Substitutions in a minibinder against HypA

The target is the hydrogenase maturation factor HypA from Rhodobacter capsulatus.

Target sequence: MHEMSIVEGIRTAIEEAARANGFAKVTRVRLEIGRLAGVERAALDFAFDVVLRGSLAEGAAVQIIDLPGQAACFDCGKTVEIEHRLDICPECGGTRLLVQGGDEMRIKDLEVL

Starting binder: VRRVDIEEDLGGFEQAEEDLIELARRQRDFRVAREFEEEFEAIARRFGARRRRFTRAEREEYRAALVELFLRLLAQ

Backbone model:
């Protein structure tokens, strides 16, 4: 499952950060997830429960910060906001869109003890 | 409680590559789609895209390099 792989990456990053920064417990994970990243929230929540069990981040609160979708339109030359990868340009109706933002997934920060 | 910043991107690299291939196919530039598909791997190796997580800045640089290749192929 895509969301399981995401959270496995998150666990690895948290463990690396713990070694580098000397913390032993994570109480909150803040994530930035793009609107176009294709992440299902319920699946992500499930993956957090399963993957972080037994880790220093078990039971951490999860905060999702939603990032807007952005695309360059090669038909009209404008940068536009889109909701889905298959959207057409809301300005001109063109279909030649290249995603420029809103497909990222990253940890913004951790709250730790 | 203290806050620790992390600057690692957790995904999206293969999507940019696929987006550009699909864009070429939608325009019926099948030569560009094929050549891009053959050539982007050198850029991926230069950035280490298959071996590590990127920062936001590295992801933006990688995407820019892919677009530069794509535009060069369109101009031929």
């Amino acid at each position: 499952m895509h969301e399981m792989s995401i959270v496995e990456g998150i666990r690895t990053a948290i463990e690396e950060a713990a070694r580098a920064n000397g913390f032993a417990k994570v109480t909150r994970v803040r994530l930035e997830i793009g609107r176009l990243a294709g992440v299902e929230r319920a699946a992500l929540d499930f993956a957090f429960d399963v993957v972080l069990r037994g880790s220093l981040a078990e039971g951490a609160a999860v905060q999702i910060i939603d990032l807007p979708g952005q695309a360059a339109c090669f038909d009209c030359g404008k940068t536009v906001e889109i909701e889905h990868r298959l959207d057409i340009c809301p300005e001109c109706g063109g279909t030649r869109l290249l995603v420029q933002g809103g497909d990222e997934m990253r940890i913004k920060d951790l709250e730790v003890l | 409680v203290r806050r620790v910043d992390i600057e690692e991107d957790l995904g999206g690299f293969e999507q940019a590559e696929e987006d550009l291939i699909e864009l070429a196919r939608r325009q019926r530039d099948f030569r560009v789609a094929r050549e891009f598909e053959e050539e982007f791997e050198a850029i991926a190796r230069r950035f280490g895209a298959r071996r590590r997580r990127f920062t936001r800045a590295e992801r933006e640089e990688y995407r820019a390099a892919l677009v530069e290749l794509f535009l060069r192929l369109l101009a031929q």

None of these binders has been made or tested; all structures and binding effects are predictions.

1. The starting binder, the first template, receives Val4Ile + Glu7Asp + Gly11Ile + Phe30Pro. Val4 rests on target Phe23 and Val112, Gly11 grazes target Met105, and the others make no lasting contact. Would these substitutions be expected to make it a poorer binder? Result: No, a far better one is predicted, and it becomes the template. Ile4 adds target Asn21, and Ile11 lies against target Ile6 and Met105. Asp7 forms a salt bridge with target Arg106 and backbone hydrogen bonds with Ile107 and Lys108. Longer strand pairing and more buried nonpolar surface probably help, though no substitution can be credited alone.

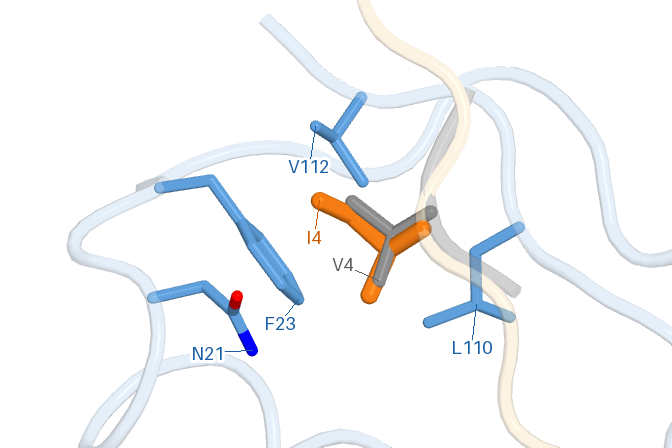
Val4Ile beside target Asn21, Phe23 and Val112, with the old side chain gray, the new one orange and target residues blue. Here and below, any dashes link polar atoms that lie close in one sampled model; a bond that most other predictions lack is treated as absent in the text.

2. Binder Arg26 hydrogen-bonds to the backbone of target Thr95 and leans on Arg96. Would the Arg26Tyr variant be expected to bind less well than the template? Result: Yes, much weaker binding is predicted. Tyr26 finds no stable partner, and binder Gln27 loses its hydrogen bond to target Arg96. A rigid ring probably cannot reach the backbone as flexible arginine does.

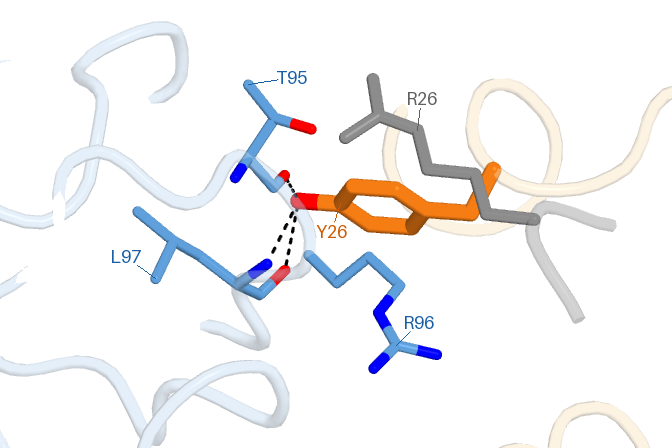
Arg26Tyr with target Thr95, Arg96 and Leu97.

3. Binder Leu20 touches target Leu98, while Arg59 bonds to target Asp103 and rests on Glu104. How does Leu20Trp + Arg59Gly alter recognition of the target? Result: Predicted recognition worsens. Trp20 still meets Leu98, but Gly59 holds nothing, and binder Arg63 loses its hydrogen bond to target Val99. Lost contacts, a helix loosened by glycine or the bulk of tryptophan could each contribute.

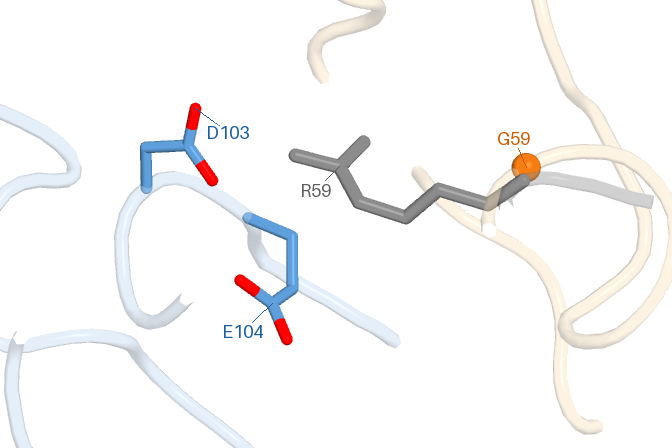
Arg59Gly with target Asp103 and Glu104.

4. Binder Arg2 hydrogen-bonds to the backbone of target Asn21, Leu20 meets target Leu98, and Phe70 and Leu71 touch target Phe74. Is Arg2Met + Leu20Phe + Phe70Tyr + Leu71Tyr harmful or helpful? Result: Very harmful, by prediction. The new rings keep the same partners, but Met2 lacks the Asn21 bond. Binder Leu23 and Gln27 also release target Leu98 and Arg96, respectively. The missing hydrogen bonds may matter, although the substitutions cannot be judged separately.

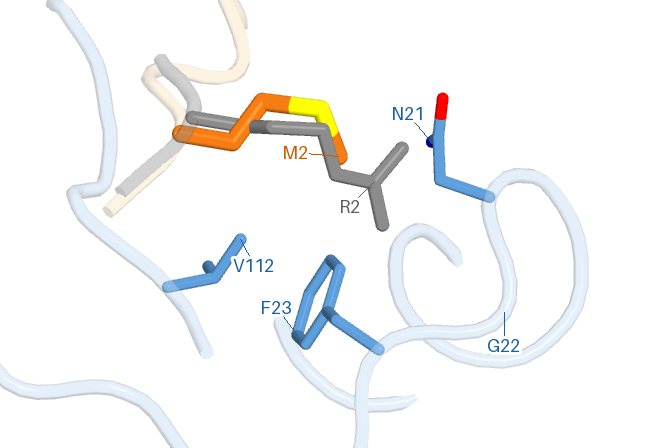
Arg2Met with target Asn21, Gly22, Phe23 and Val112.

5. Binder Ile4 sits against target Asn21, Phe23 and Val112, and Ala16 brushes target Asp103. Suppose Ile4Leu + Ala16Leu were present. Would a poorer binder be expected? Result: Yes, a poorer one is predicted. Both positions keep their partners, but binder Asp9, Ile11 and Arg59 lose contacts with target Arg106, Ile6 and Glu104, respectively, despite gains elsewhere. Isoleucine, branched near the backbone, may suit the first strand better, though Leu16 could also be responsible.

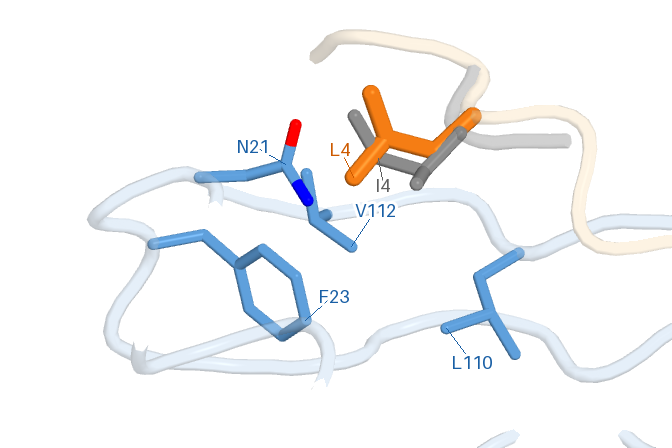
Ile4Leu with target Asn21, Phe23, Leu110 and Val112.

6. From a binder loop, Leu10 nestles among target Ile6, Ile10, Met105, Arg106 and Ile107. Would the Leu10Val variant be expected to bind less well than the template? Result: Yes, weaker binding is predicted. Val10 keeps those neighbours, but binder Asp7 loses its salt bridge, Ile11 leaves target Ile6, and Gln15 leaves target Arg85. The shorter side chain may make the loop shift to reach the same hydrophobic patch.

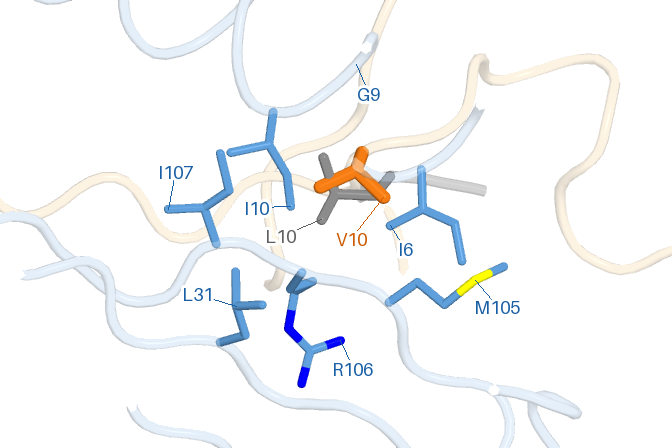
Leu10Val with target Ile6, Ile10, Met105 and Ile107.

7. Binder Asp5 lies near the like-charged target Asp109, Leu10 and Ile11 cover target Ile6 and Met105, and Ala16 grazes target Asp103. How does Asp5Pro + Leu10Val + Ile11Gly + Ala16Ile alter recognition? Result: Predicted recognition is about unchanged. Val10 no longer reaches target Ile6 and Gly11 has no lasting contact, while Pro5 and Ile16 only skim the surface. Relief of charge repulsion at position 5 may offset the lost packing.

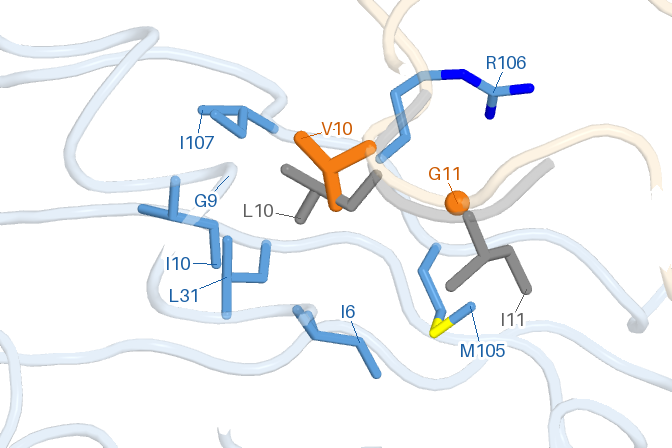
Leu10Val and Ile11Gly with target Ile6, Ile10, Met105 and Ile107.

8. Leu23, on the binder's first helix, contacts target Phe74, Arg96 and Leu98. Is Leu23Ile harmful or helpful? Result: Strongly harmful, according to the model. Ile23 retains only Leu98, and binder Gln27 and Arg63 lose contacts with target Arg96 and Gln100, respectively. Moving the branch toward the backbone probably shortens the reach across this patch and suits a helix less well.

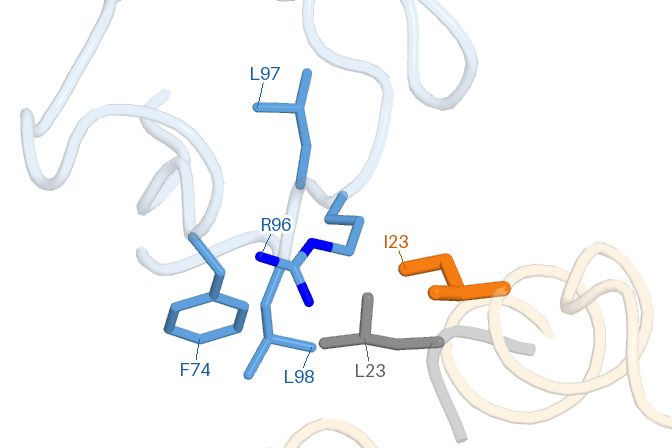
Leu23Ile with target Phe74, Arg96 and Leu98.

9. Binder Arg3 touches target Asp109, and Ile4 meets target Asn21, Phe23 and Val112. Arg26 holds target Thr95 and Arg96, while Arg63 engages target Val99, Gln100 and Asp103. Suppose Arg3Tyr + Ile4Tyr + Arg26Gln + Arg63Thr were present. Would a poorer binder be expected? Result: Yes, a far poorer one is predicted. Tyr3 and Tyr4 hydrogen-bond to target Glu111 and Asn21, respectively, but Gln26 and Thr63 disengage, and binder Arg2 loses its Asn21 bond. The new bonds probably cannot replace those the long arginines supply.

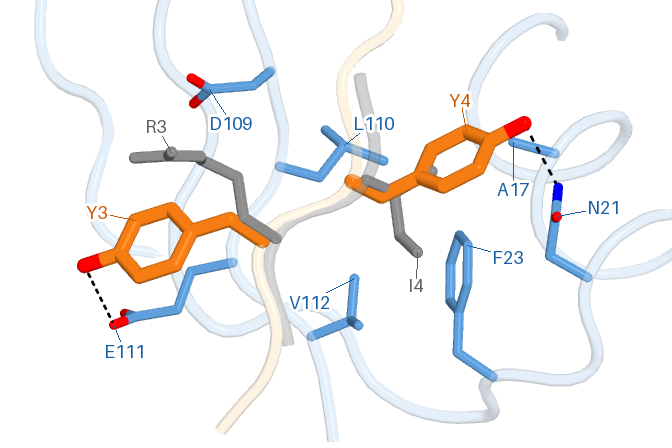
Arg3Tyr and Ile4Tyr with target Asn21, Phe23, Asp109 and Glu111.

10. Asp5, in the binder's first strand, places its negative charge near target Asp109. Would the Asp5Pro variant be expected to bind less well than the template? Result: No, better binding is predicted, and this variant becomes the template. Pro5 only brushes target Lys108 and Asp109, while binder Ile6 gains contact with Asp109. The benefit likely comes from removing repulsion, perhaps helped by a stiffer backbone.

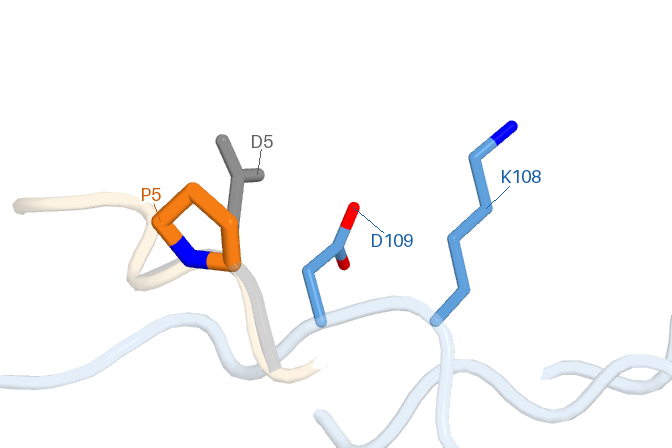
Asp5Pro with target Lys108 and Asp109.

11. Binder Arg2 hydrogen-bonds to target Asn21 and Val112, and Gln15 rests on target Arg85. How does Arg2Val + Gln15Met alter recognition? Result: Predicted recognition worsens greatly. The binder cannot be placed reliably on the target, so there are no contacts to explain the loss or to show which substitution causes it.

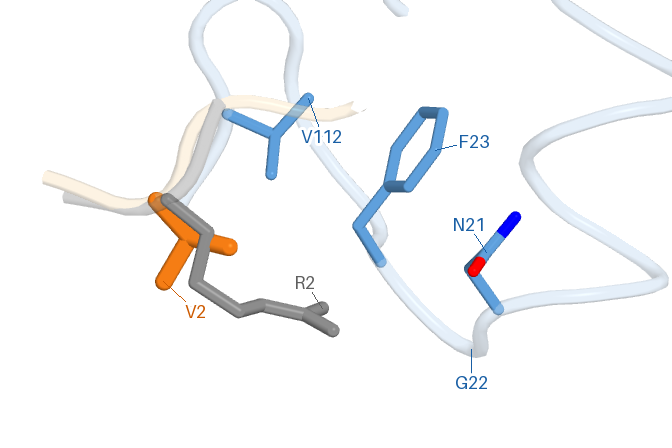
Arg2Val with target Asn21, Gly22, Phe23 and Val112.

12. Binder Pro5 skims target Lys108 and Asp109, while Arg63, on the third helix, reaches target Val99, Gln100 and Asp103. Is Pro5Met + Arg63Lys harmful or helpful? Result: Harmful, by prediction. Lys63 keeps only the Asp103 salt bridge. Met5 remains peripheral, but binder Ile6 and Asp7 lose backbone bonds to target Lys108 and Ile107, respectively. Proline may help align the strand, and lysine may lack the hydrogen-bonding reach of arginine.

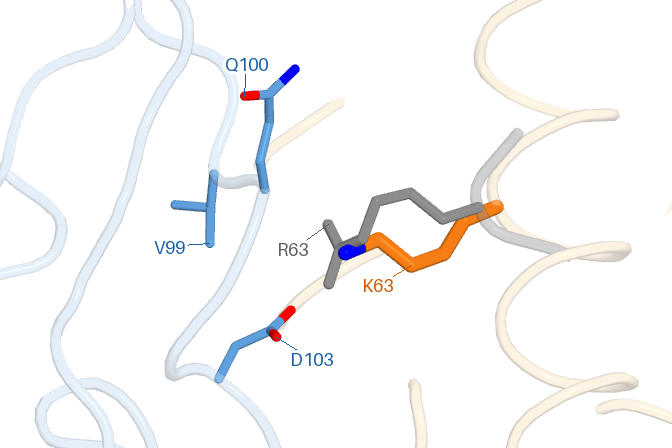
Arg63Lys with target Val99, Gln100 and Asp103.

13. Binder Arg3 pairs with target Asp109, and binder Ile6 lies on target Ile107, Asp109 and Leu110. Ile11 touches target Ile6, Ala37, Glu104 and Met105, while Arg53 grazes target Gly9 and Ala13. Suppose Arg3Lys + Ile6Phe + Ile11Val + Arg53His were present. Would a poorer binder be expected? Result: Yes, a much poorer one is predicted. Phe6 reaches target Ala13 and Ala17, but Lys3 lacks the salt bridge, Val11 keeps only Met105, and His53 has no stable partner. Binder Asp7 and Glu8 lose their backbone pairing, possibly because the bulky ring displaces the strand, though its effect is not isolated.

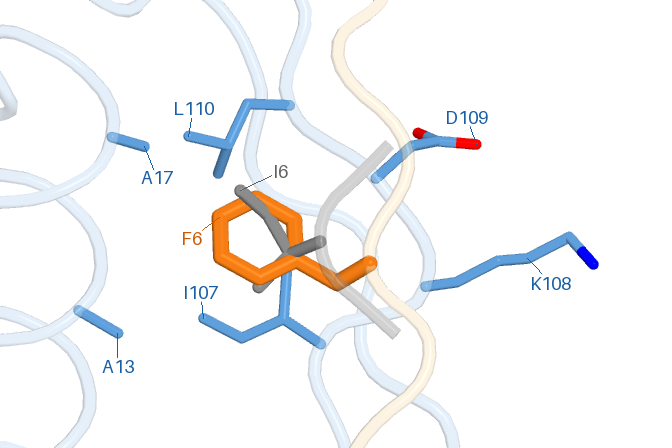
Ile6Phe with target Ala13, Ala17, Ile107 and Leu110.

14. Binder Asp7 forms a salt bridge with target Arg106 and backbone bonds with Ile107 and Lys108. Binder Arg56 pairs with target Glu32 but lies near the positive Arg106. Would the Asp7Gly + Arg56Ser variant be expected to bind less well than the template? Result: Yes, weaker binding is predicted. Gly7 keeps only its bond to Ile107, and Ser56 hydrogen-bonds to Arg106. Lost salt bridges and a more flexible strand probably outweigh that gain.

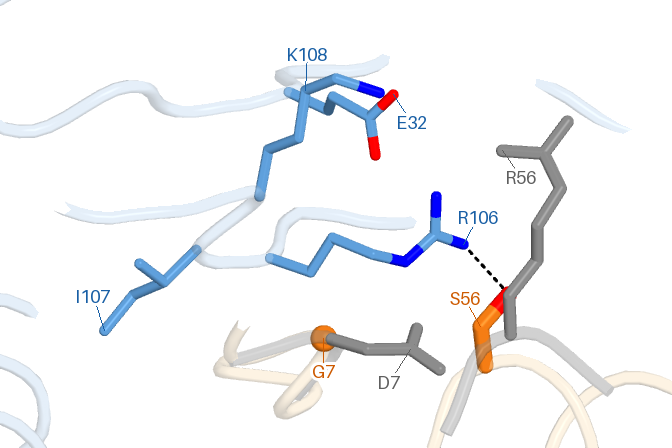
Asp7Gly and Arg56Ser with target Glu32, Arg106, Ile107 and Lys108.

15. Binder Glu8 pairs through its backbone with target Ile107, and Leu23 touches target Phe74, Arg96 and Leu98. How does Glu8Leu + Leu23Phe alter recognition? Result: Predicted recognition improves, and this variant becomes the template. Leu8 preserves the pairing, while binder Phe23 keeps leucine's partners and adds target Leu97. Binder Arg63 gains a hydrogen bond to target Gln100, although Gln27 loses its bond to target Arg96. The ring plausibly covers the patch more fully, but Leu8 may contribute too.

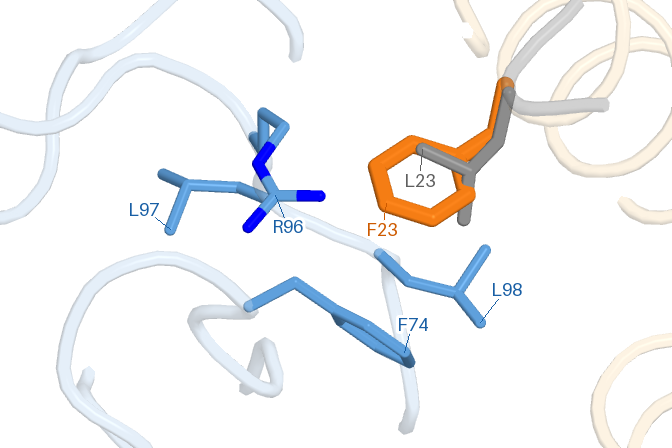
Leu23Phe with target Phe74, Arg96, Leu97 and Leu98.

16. Ala33, in the binder's second helix, makes no lasting contact with the target. Is Ala33Ile harmful or helpful? Result: Very harmful, as computed. Ile33 does not engage the target either, so contacts do not explain the outcome. The larger, branched side chain may disturb the binder's own fold.

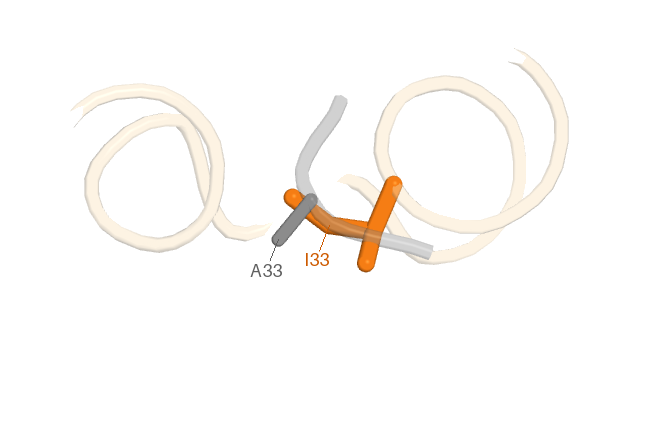
Ala33Ile, with no target residue near enough to draw.

17. Binder Leu8 pairs with the backbone of target Ile107, while Arg59 forms a salt bridge with target Asp103 and touches Glu104. Suppose Leu8Met + Arg59Gln were present. Would a poorer binder be expected? Result: No, it is predicted to be about as good, and the template stays. Met8 adds target Ala13, and Gln59 hydrogen-bonds to target Arg106, which loses its salt bridge with binder Asp9. Binder Arg56 gains one with target Glu104. Gains and losses seem to balance.

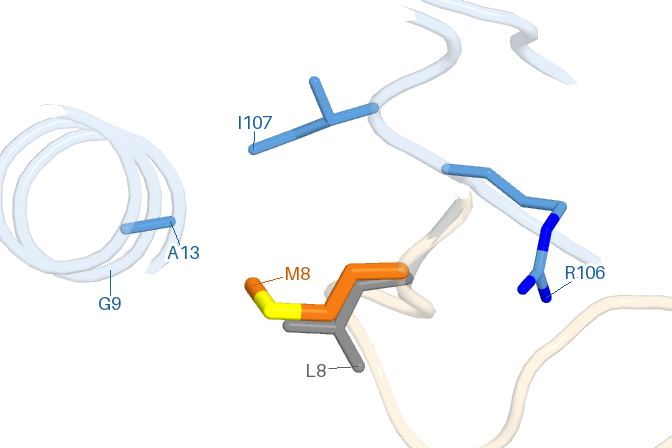
Leu8Met with target Gly9, Ala13, Arg106 and Ile107.

The best design is variant 15, which carries Val4Ile + Asp5Pro + Glu7Asp + Glu8Leu + Gly11Ile + Leu23Phe + Phe30Pro. It is predicted to bind far better than the starting binder, and its interface is modelled with confidence.

Final binder: VRRIPIDLDLIGFEQAEEDLIEFARRQRDPRVAREFEEEFEAIARRFGARRRRFTRAEREEYRAALVELFLRLLAQ

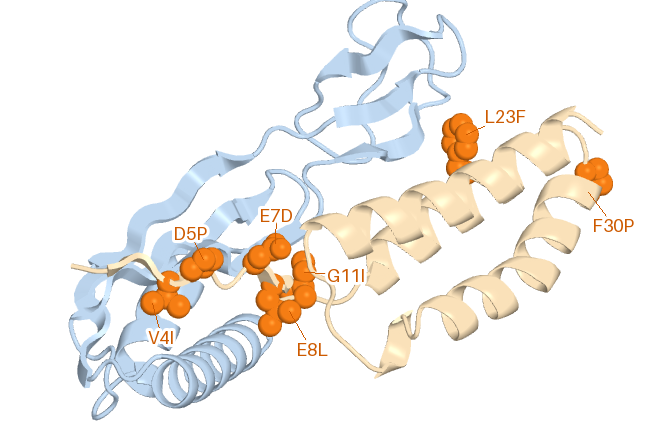
The final complex, with the target pale blue, the binder pale orange and side chains that differ from the start as orange spheres.

The predictions favor a binder whose first residues pair, backbone to backbone, along target Met105 to Val112. Nonpolar side chains accompany that pairing: isoleucine at binder positions 4, 6 and 11, and leucine at 10. Charges should complement the target, with binder Asp7 and Asp9 facing target Arg106, and binder Arg3 and the uncharged Pro5 near target Asp109.

On the binder's helices, position 23 does best with phenylalanine or leucine against target Phe74, Arg96 and Leu98. Arginine is favored at binder positions 26 and 63, as at strand position 2, where it reaches the target's backbone. Binder Arg59 appears more replaceable, at least by glutamine alongside Met8.

The predictions disfavor aspartate at binder position 5, valine alone at 10, isoleucine at 23 and tyrosine at 26, as well as combinations that break the strand pairing. They also favor keeping the small Ala33, even though it lies outside the interface.